# Reshaping an antibody against a DUF4296 protein

An aspartate sits on one helix of this site, a negative charge between a patch of hydrophobic side chains and a run of serines and amides. It belongs to the target, a DUF4296 domain-containing protein from a Bacteroidales bacterium.

Target sequence: MKNVLLIIVLFSFLSCSKKETTNKDIIPKENLSEIIADIQKAQALVNLKKDSNMTVRNLRLTDYNKEILKKHNVSEDKYNKSIDFYSSNQKEFSILLEMVSKKLK

Starting antibody Fv: VH: EVQLQESGPSLVKPSQTLSLTCSVTGDSITDYFQSWIRKFPGNKLEYMGYIPYEDSEFYHPSLKSRISITRDTSKNQYYLQLNSVTTEDTATYYCARGFGSYWGQGTSVTVSS VL: DIVLTQSPATLSVTPGDSVSLSCRASQSVLFLVHWYQQKSHESPRLLIKYATFLGSGIPSRFSGSGSGTDFTLSINSVETEDFGMYFCQQGVQYPYTFGGGTKLEIK

Co-folded model of the target and the binder:
Amino acid sequence: MKNVLLIIVLFSFLSCSKKETTNKDIIPKENLSEIIADIQKAQALVNLKKDSNMTVRNLRLTDYNKEILKKHNVSEDKYNKSIDFYSSNQKEFSILLEMVSKKLK
Amino acid sequence: EVQLQESGPSLVKPSQTLSLTCSVTGDSITDYFQSWIRKFPGNKLEYMGYIPYEDSEFYHPSLKSRISITRDTSKNQYYLQLNSVTTEDTATYYCARGFGSYWGQGTSVTVSS
Amino acid sequence: DIVLTQSPATLSVTPGDSVSLSCRASQSVLFLVHWYQQKSHESPRLLIKYATFLGSGIPSRFSGSGSGTDFTLSINSVETEDFGMYFCQQGVQYPYTFGGGTKLEIK
């Protein structure tokens, strides 16, 4: 709830004239929200298994992230570039985060 | 290889305007948002503001009345102006791409009479 | 403004040790945390973006985890070139803020 309000406040600082078009270098919001949600779910599962030390747990998470990106046929560079792209437009970023939130329930 | 380089004065008197230039090579500044970040004595970092690839600047609220970030895409440069400086503006100033994917070398600026 | 609290302020270790650095946010920042390393007389270098992704050219001994308010940077088997300052940054709410830093030093 507080995070939703903070995101709304962030929108008041943006020029919202940027038109979003599909580009080969940018993952569409729907697909990107699926990838983000998968990564967040994988991290939650790793955190529930408290039978490993921190270093081993972090190495497993790195491996899961790589496998999730392979499943979605995207490179790490494309994933990171896409998040940077949407995060520079706070209105579009709030839409993306809302999509992720819905996929996490 | 993307490189950022700050240039400008190292000493500015109180009440004057600090003007810095960031020169970018290896990539176009129109493809990413460009930012200014400063580091105070004591290792405190402050994200001063940014200009998106469209010309709509965003500034730290505490600086909003005296900061201006602009760019010249034909020179692949962007600029910081900070008006009415005080000794509290003494810092190392960095230009950076985005949140900080690439950083310039930094330029040390001292504000003193 | 979102406050990021890093702990410990200083961490003294021997090369070969594995360590974890903490960043805690005053409110949820979701997954939008970045980690930077700054060695003496150098500019900051991106280590981790979006909580868990290695920056370009960063060794795999670095890793990041966390979401919400609690984030961790881990270094598996510290090397001598790893000593220096480490900062976290949040990217969810303007103005974007940094933590106060953790100094990693030789024991």

Numbering runs sequentially along each chain, with antibody residues marked heavy or light. That aspartate, target D84, starts out paired with light K49 and light Y50. Every structure and outcome here is a computational prediction, not a laboratory measurement. Each variant builds on the best design so far, the incumbent.

## Heavy Y53R

Would swapping the starting design for heavy Y53R improve binding? Yes, an improvement is predicted, and the variant becomes the incumbent.

The CDR-H2 arginine rests against target F85, as tyrosine did. Elsewhere, light F31 reaches target I83 and light N76 hydrogen-bonds to target T55, so the benefit may come from a subtle reseating of the antibody.

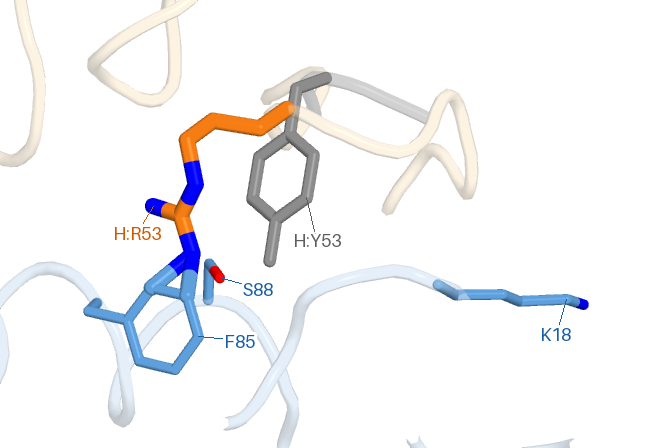
Heavy Y53R, with the old side chain in gray, the new one in orange, and target K18, F85 and S88 in blue. Throughout, dashed lines are the polar contacts of just the one model drawn; some don't hold up in repeat predictions, and the text doesn't count them.

## Heavy F33L and P52D

How do heavy F33L and P52D affect binding? Predicted binding improves, and both are kept.

Heavy L33 still lies against target S88 and adds a backbone hydrogen bond to it, while heavy D52, like the proline, only grazes the target. Heavy R53 gains a backbone-to-backbone bond with S88. This closer fit plausibly outweighs losses that include light K49's salt bridge to target D84, though neither replacement earns the credit alone.

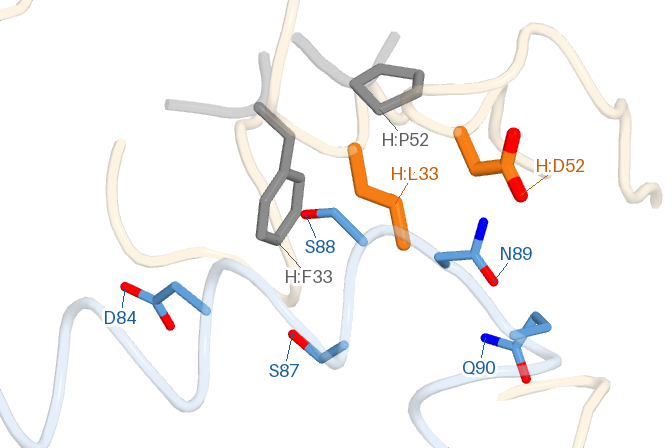
Heavy F33L and P52D beside target D84, S87, S88, N89 and Q90.

## Light G91P

Which way does light G91P move binding? Downward, in the prediction, so glycine stays.

Either residue merely brushes target F93, but with proline, heavy L33 and R53 lose their hydrogen bonds to target S88. A stiffer CDR-L3 may disturb how the heavy chain sits.

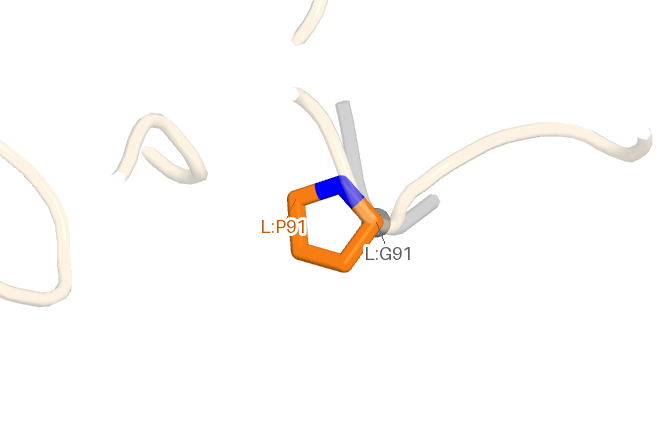
Light G91P, with no target residue near enough to draw.

## Light Y50S

Does light Y50S gain or lose affinity? It loses predicted affinity and is dropped.

Tyrosine leans on target I83 and hydrogen-bonds to D84, and serine appears too short for either job. The antibody shifts, and heavy L33 and R53 give up their bonds to target S88.

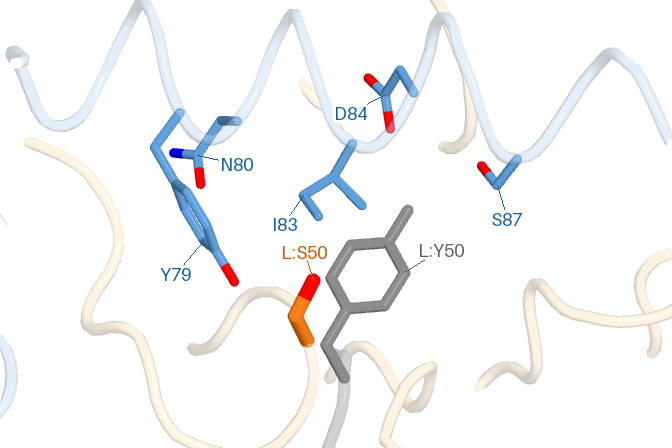
Light Y50S near target Y79, N80, I83, D84 and S87.

## Heavy R53L and light F31Y

Does the antibody bind better with heavy R53L and light F31Y? No, predicted binding is far worse, and the incumbent stands.

In the incumbent, heavy R53 touches target F85, S88 and N89 and forms a salt bridge with E92, while light F31 nestles among target I36, Q40 and L97. Losing the charge or adding a hydroxyl to a largely hydrophobic patch could hurt, but the variant has no reliable structure to consult.

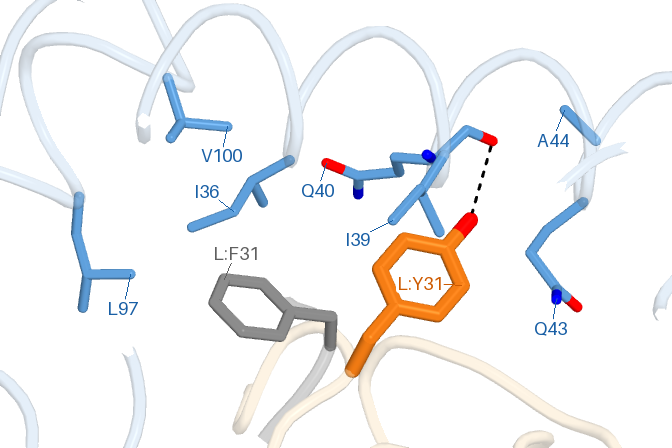
Light F31Y among target residues including I36, Q40 and L97.

## Light T52D

Would light T52D improve on the incumbent? No, it is a predicted setback, so threonine stays.

Both residues touch target Q43, but only threonine hydrogen-bonds to target N65. Trading a neutral hydroxyl for a charge without an evident partner probably explains the cost.

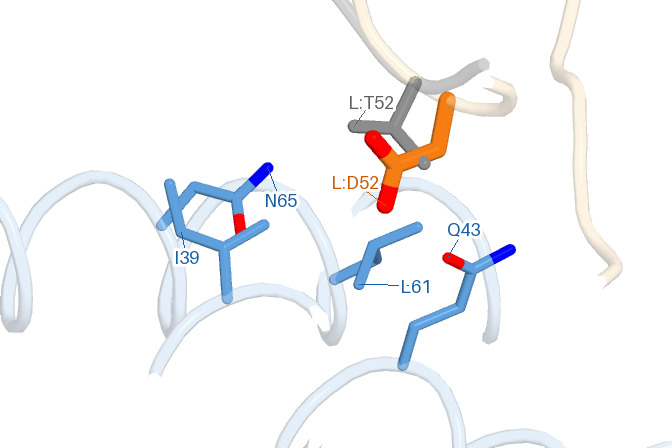
Light T52D beside target I39, Q43, L61 and N65.

## Light K49N and F53Y

What happens to binding with light K49N and F53Y? It is predicted to be severely impaired, and neither is kept.

Asparagine loses lysine's contact with target N80, while the new tyrosine retains phenylalanine's neighbors. Target D84 loses its bond to light Y50 and engages heavy R97 and S101. That rearrangement may be costly, but the blame cannot be divided.

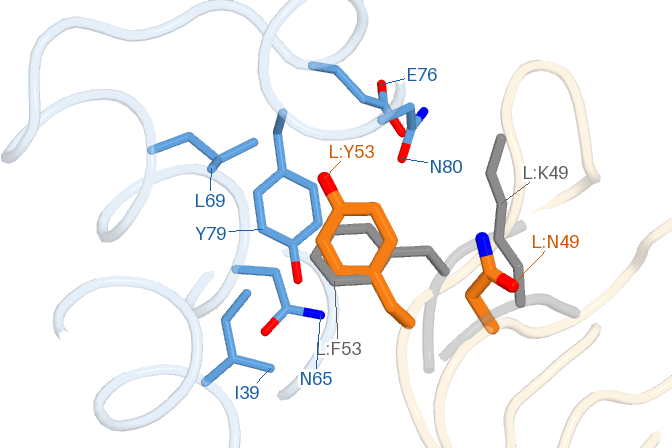
Light K49N and F53Y with target I39, N65, L69, E76, Y79 and N80.

## Light F31P and F53I

In what direction do light F31P and F53I move binding? Sharply downward, by prediction, leaving the incumbent in place.

Two aromatic rings disappear together: light F31 from target I36, Q40 and L97, and light F53 from target I39, N65, E76 and Y79. Lost packing or a proline-distorted CDR-L1 could be responsible, but the variant cannot be placed with confidence.

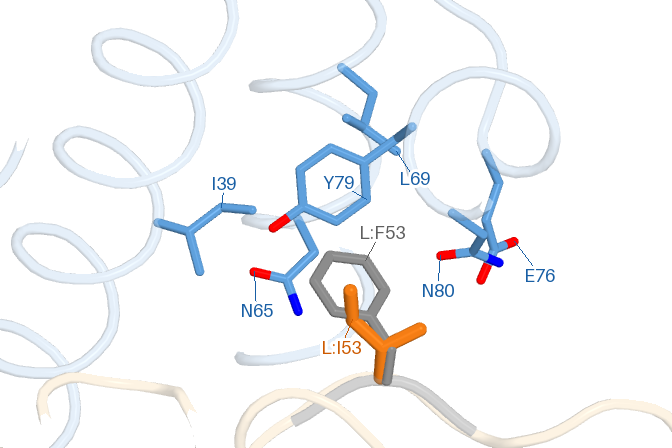
Light F53I near target I39, N65, L69, E76, Y79 and N80.

## Heavy F58Y and S101G

Is affinity gained or lost with heavy F58Y and S101G? Neither: predicted affinity is about the same, and the pair is set aside.

Tyrosine rests on target Q90 just as phenylalanine does, and glycine gives up only a faint touch on target D84.

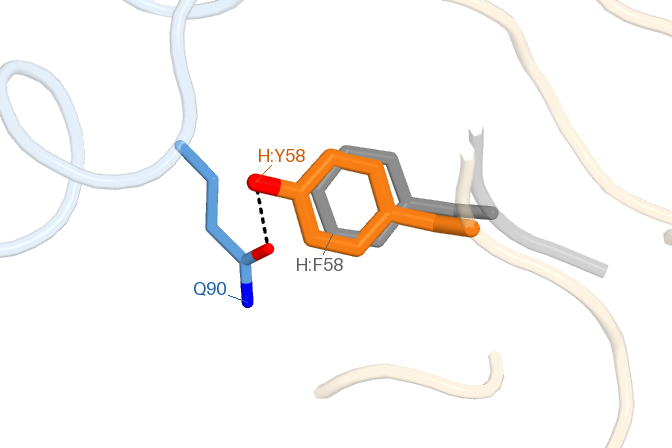
Heavy F58Y beside target Q90.

## Heavy D31G and light Y50F

Is binding better with heavy D31G and light Y50F? No, it is predicted to be worse, and both are dropped.

Phenylalanine keeps the contact with target I83 but lacks the hydroxyl that bonds to D84. Heavy position 31 is peripheral either way, although heavy R53 loses its salt bridge to target E92. Together with light Y50S, this suggests that the hydroxyl matters, without isolating it.

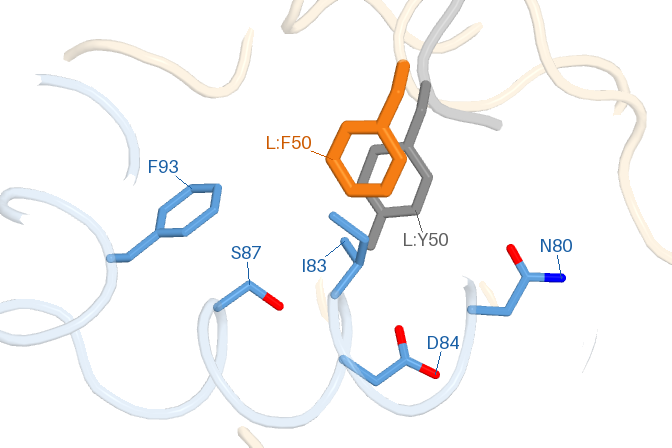
Light Y50F near target N80, I83, D84, S87 and F93.

## Heavy F99P and light Y94P

Would heavy F99P with light Y94P beat the incumbent? Yes, the pair is a predicted improvement and carries forward.

Heavy P99 abandons phenylalanine's contacts with target S87 and F93, and light P94 just skims target Q90, where tyrosine had no steady contact. Light S74 gains a hydrogen bond to target N58, while heavy F58 leaves Q90. These contacts do not readily explain the gain; loop stiffening is one possibility.

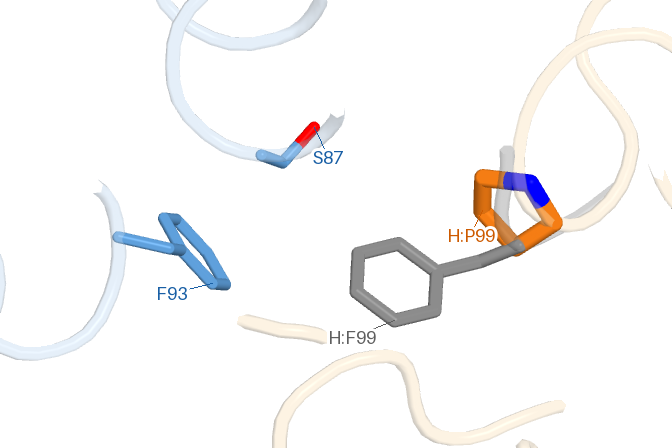
Heavy F99P beside target S87 and F93.

## Heavy F58N and light F53L

How does binding respond to heavy F58N and light F53L? Modelled binding improves, making this the incumbent.

Heavy N58 hydrogen-bonds to target Q90, which phenylalanine had left. Heavy Y50 and D52 also bond to Q90, as light Y96 lets go. Light L53 keeps target E76 and Y79, trading I39 and N65 for N80. The polar network around Q90 is a plausible cause, though leucine may contribute.

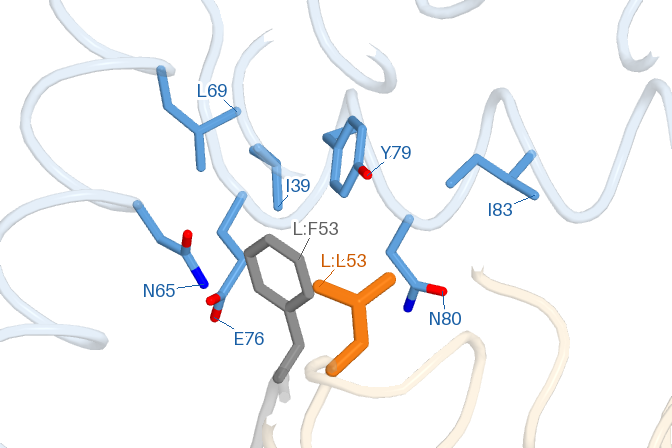
Light F53L among target residues including E76, Y79 and N80.

## Heavy D52H and E54N

Where do heavy D52H and E54N take binding? Steeply downward, the prediction says, so both acids stay.

Histidine touches target Q90 without aspartate's bond to its backbone, and asparagine loses glutamate's hydrogen bond and packing with target N89. Heavy R53 also releases target S88, suggesting that CDR-H2 grips this stretch as a unit.

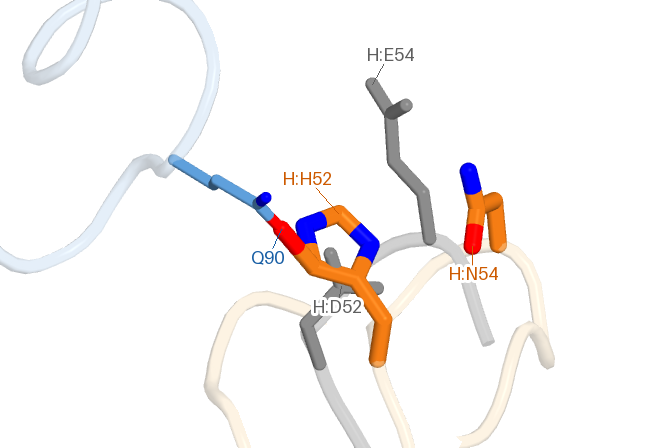
Heavy D52H and E54N near target Q90, with the old binder laid onto the new pose.

## Heavy R53Y

Does heavy R53Y gain or lose affinity? It loses a great deal of predicted affinity, so arginine remains.

Arginine lies against target F85 and S88 and bonds to both backbones, whereas tyrosine settles on target N89. Heavy Y50 and D52 lose their bonds to target Q90 as well. Arginine again outperforms tyrosine, perhaps more strongly because the remodelled loop now depends on it.

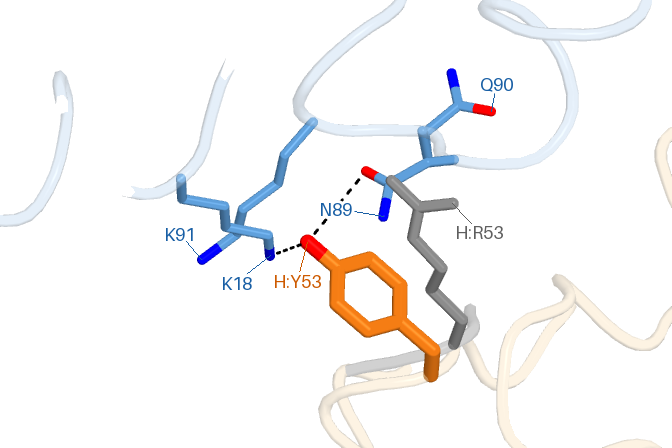
Heavy R53Y near target K18, N89, Q90 and K91, with the old binder laid onto the new pose.

## Light V92F

Does the antibody bind better with light V92F? Yes, better binding is predicted, and the replacement is kept.

Valine hardly reaches target L97, while the larger phenylalanine presses against it. That hydrophobic fit seems to outweigh lost contacts elsewhere, including light L30's on the same leucine.

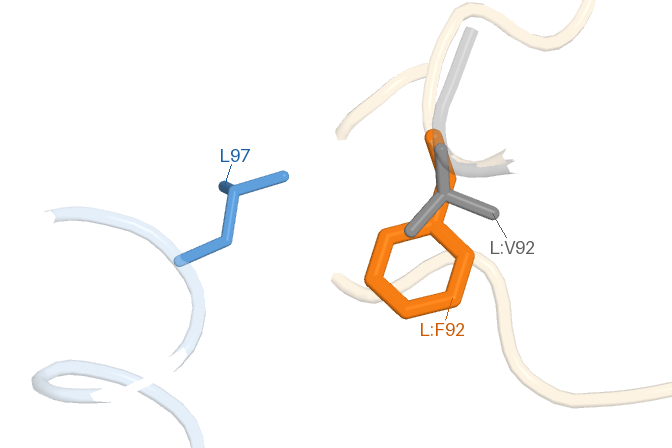
Light V92F beside target L97.

## What this target wants

The light V92F variant is the best design overall, with a confidently modelled interface and far better predicted binding than the start. It carries heavy F33L, P52D, Y53R, F58N and F99P, plus light F53L, V92F and Y94P.

Final sequence: VH: EVQLQESGPSLVKPSQTLSLTCSVTGDSITDYLQSWIRKFPGNKLEYMGYIDREDSENYHPSLKSRISITRDTSKNQYYLQLNSVTTEDTATYYCARGPGSYWGQGTSVTVSS VL: DIVLTQSPATLSVTPGDSVSLSCRASQSVLFLVHWYQQKSHESPRLLIKYATLLGSGIPSRFSGSGSGTDFTLSINSVETEDFGMYFCQQGFQPPYTFGGGTKLEIK

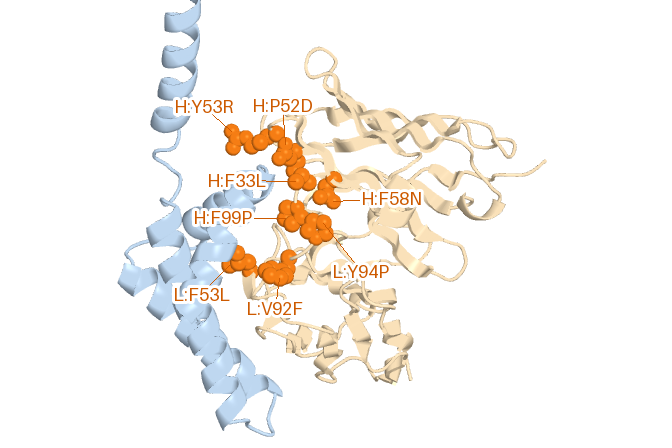
The final complex, with the target in pale blue, the binder in pale orange and side chains changed from the start as orange spheres.

The predictions favor a polar CDR-H2 along target F85 to Q90: arginine at heavy 53 against F85 and S88, acids at heavy 52 and 54 beside N89, and hydrogen bonds to Q90 from heavy Y50, D52 and N58.

On the light chain, they favor hydrophobic side chains at 31, 32 and 92, covering target I36, I83, F93 and L97. Light Y50 and K49 supply a hydroxyl and a positive charge for target D84. Leucine serves at light 53, and the framework serines at light 65 and 74 hold target N58.

They argue against proline at light 91, aspartate at light 52, serine at light 50 and tyrosine at heavy 53. Replacing light F31, light K49 or the two CDR-H2 acids also looks risky, although that evidence comes only from paired replacements.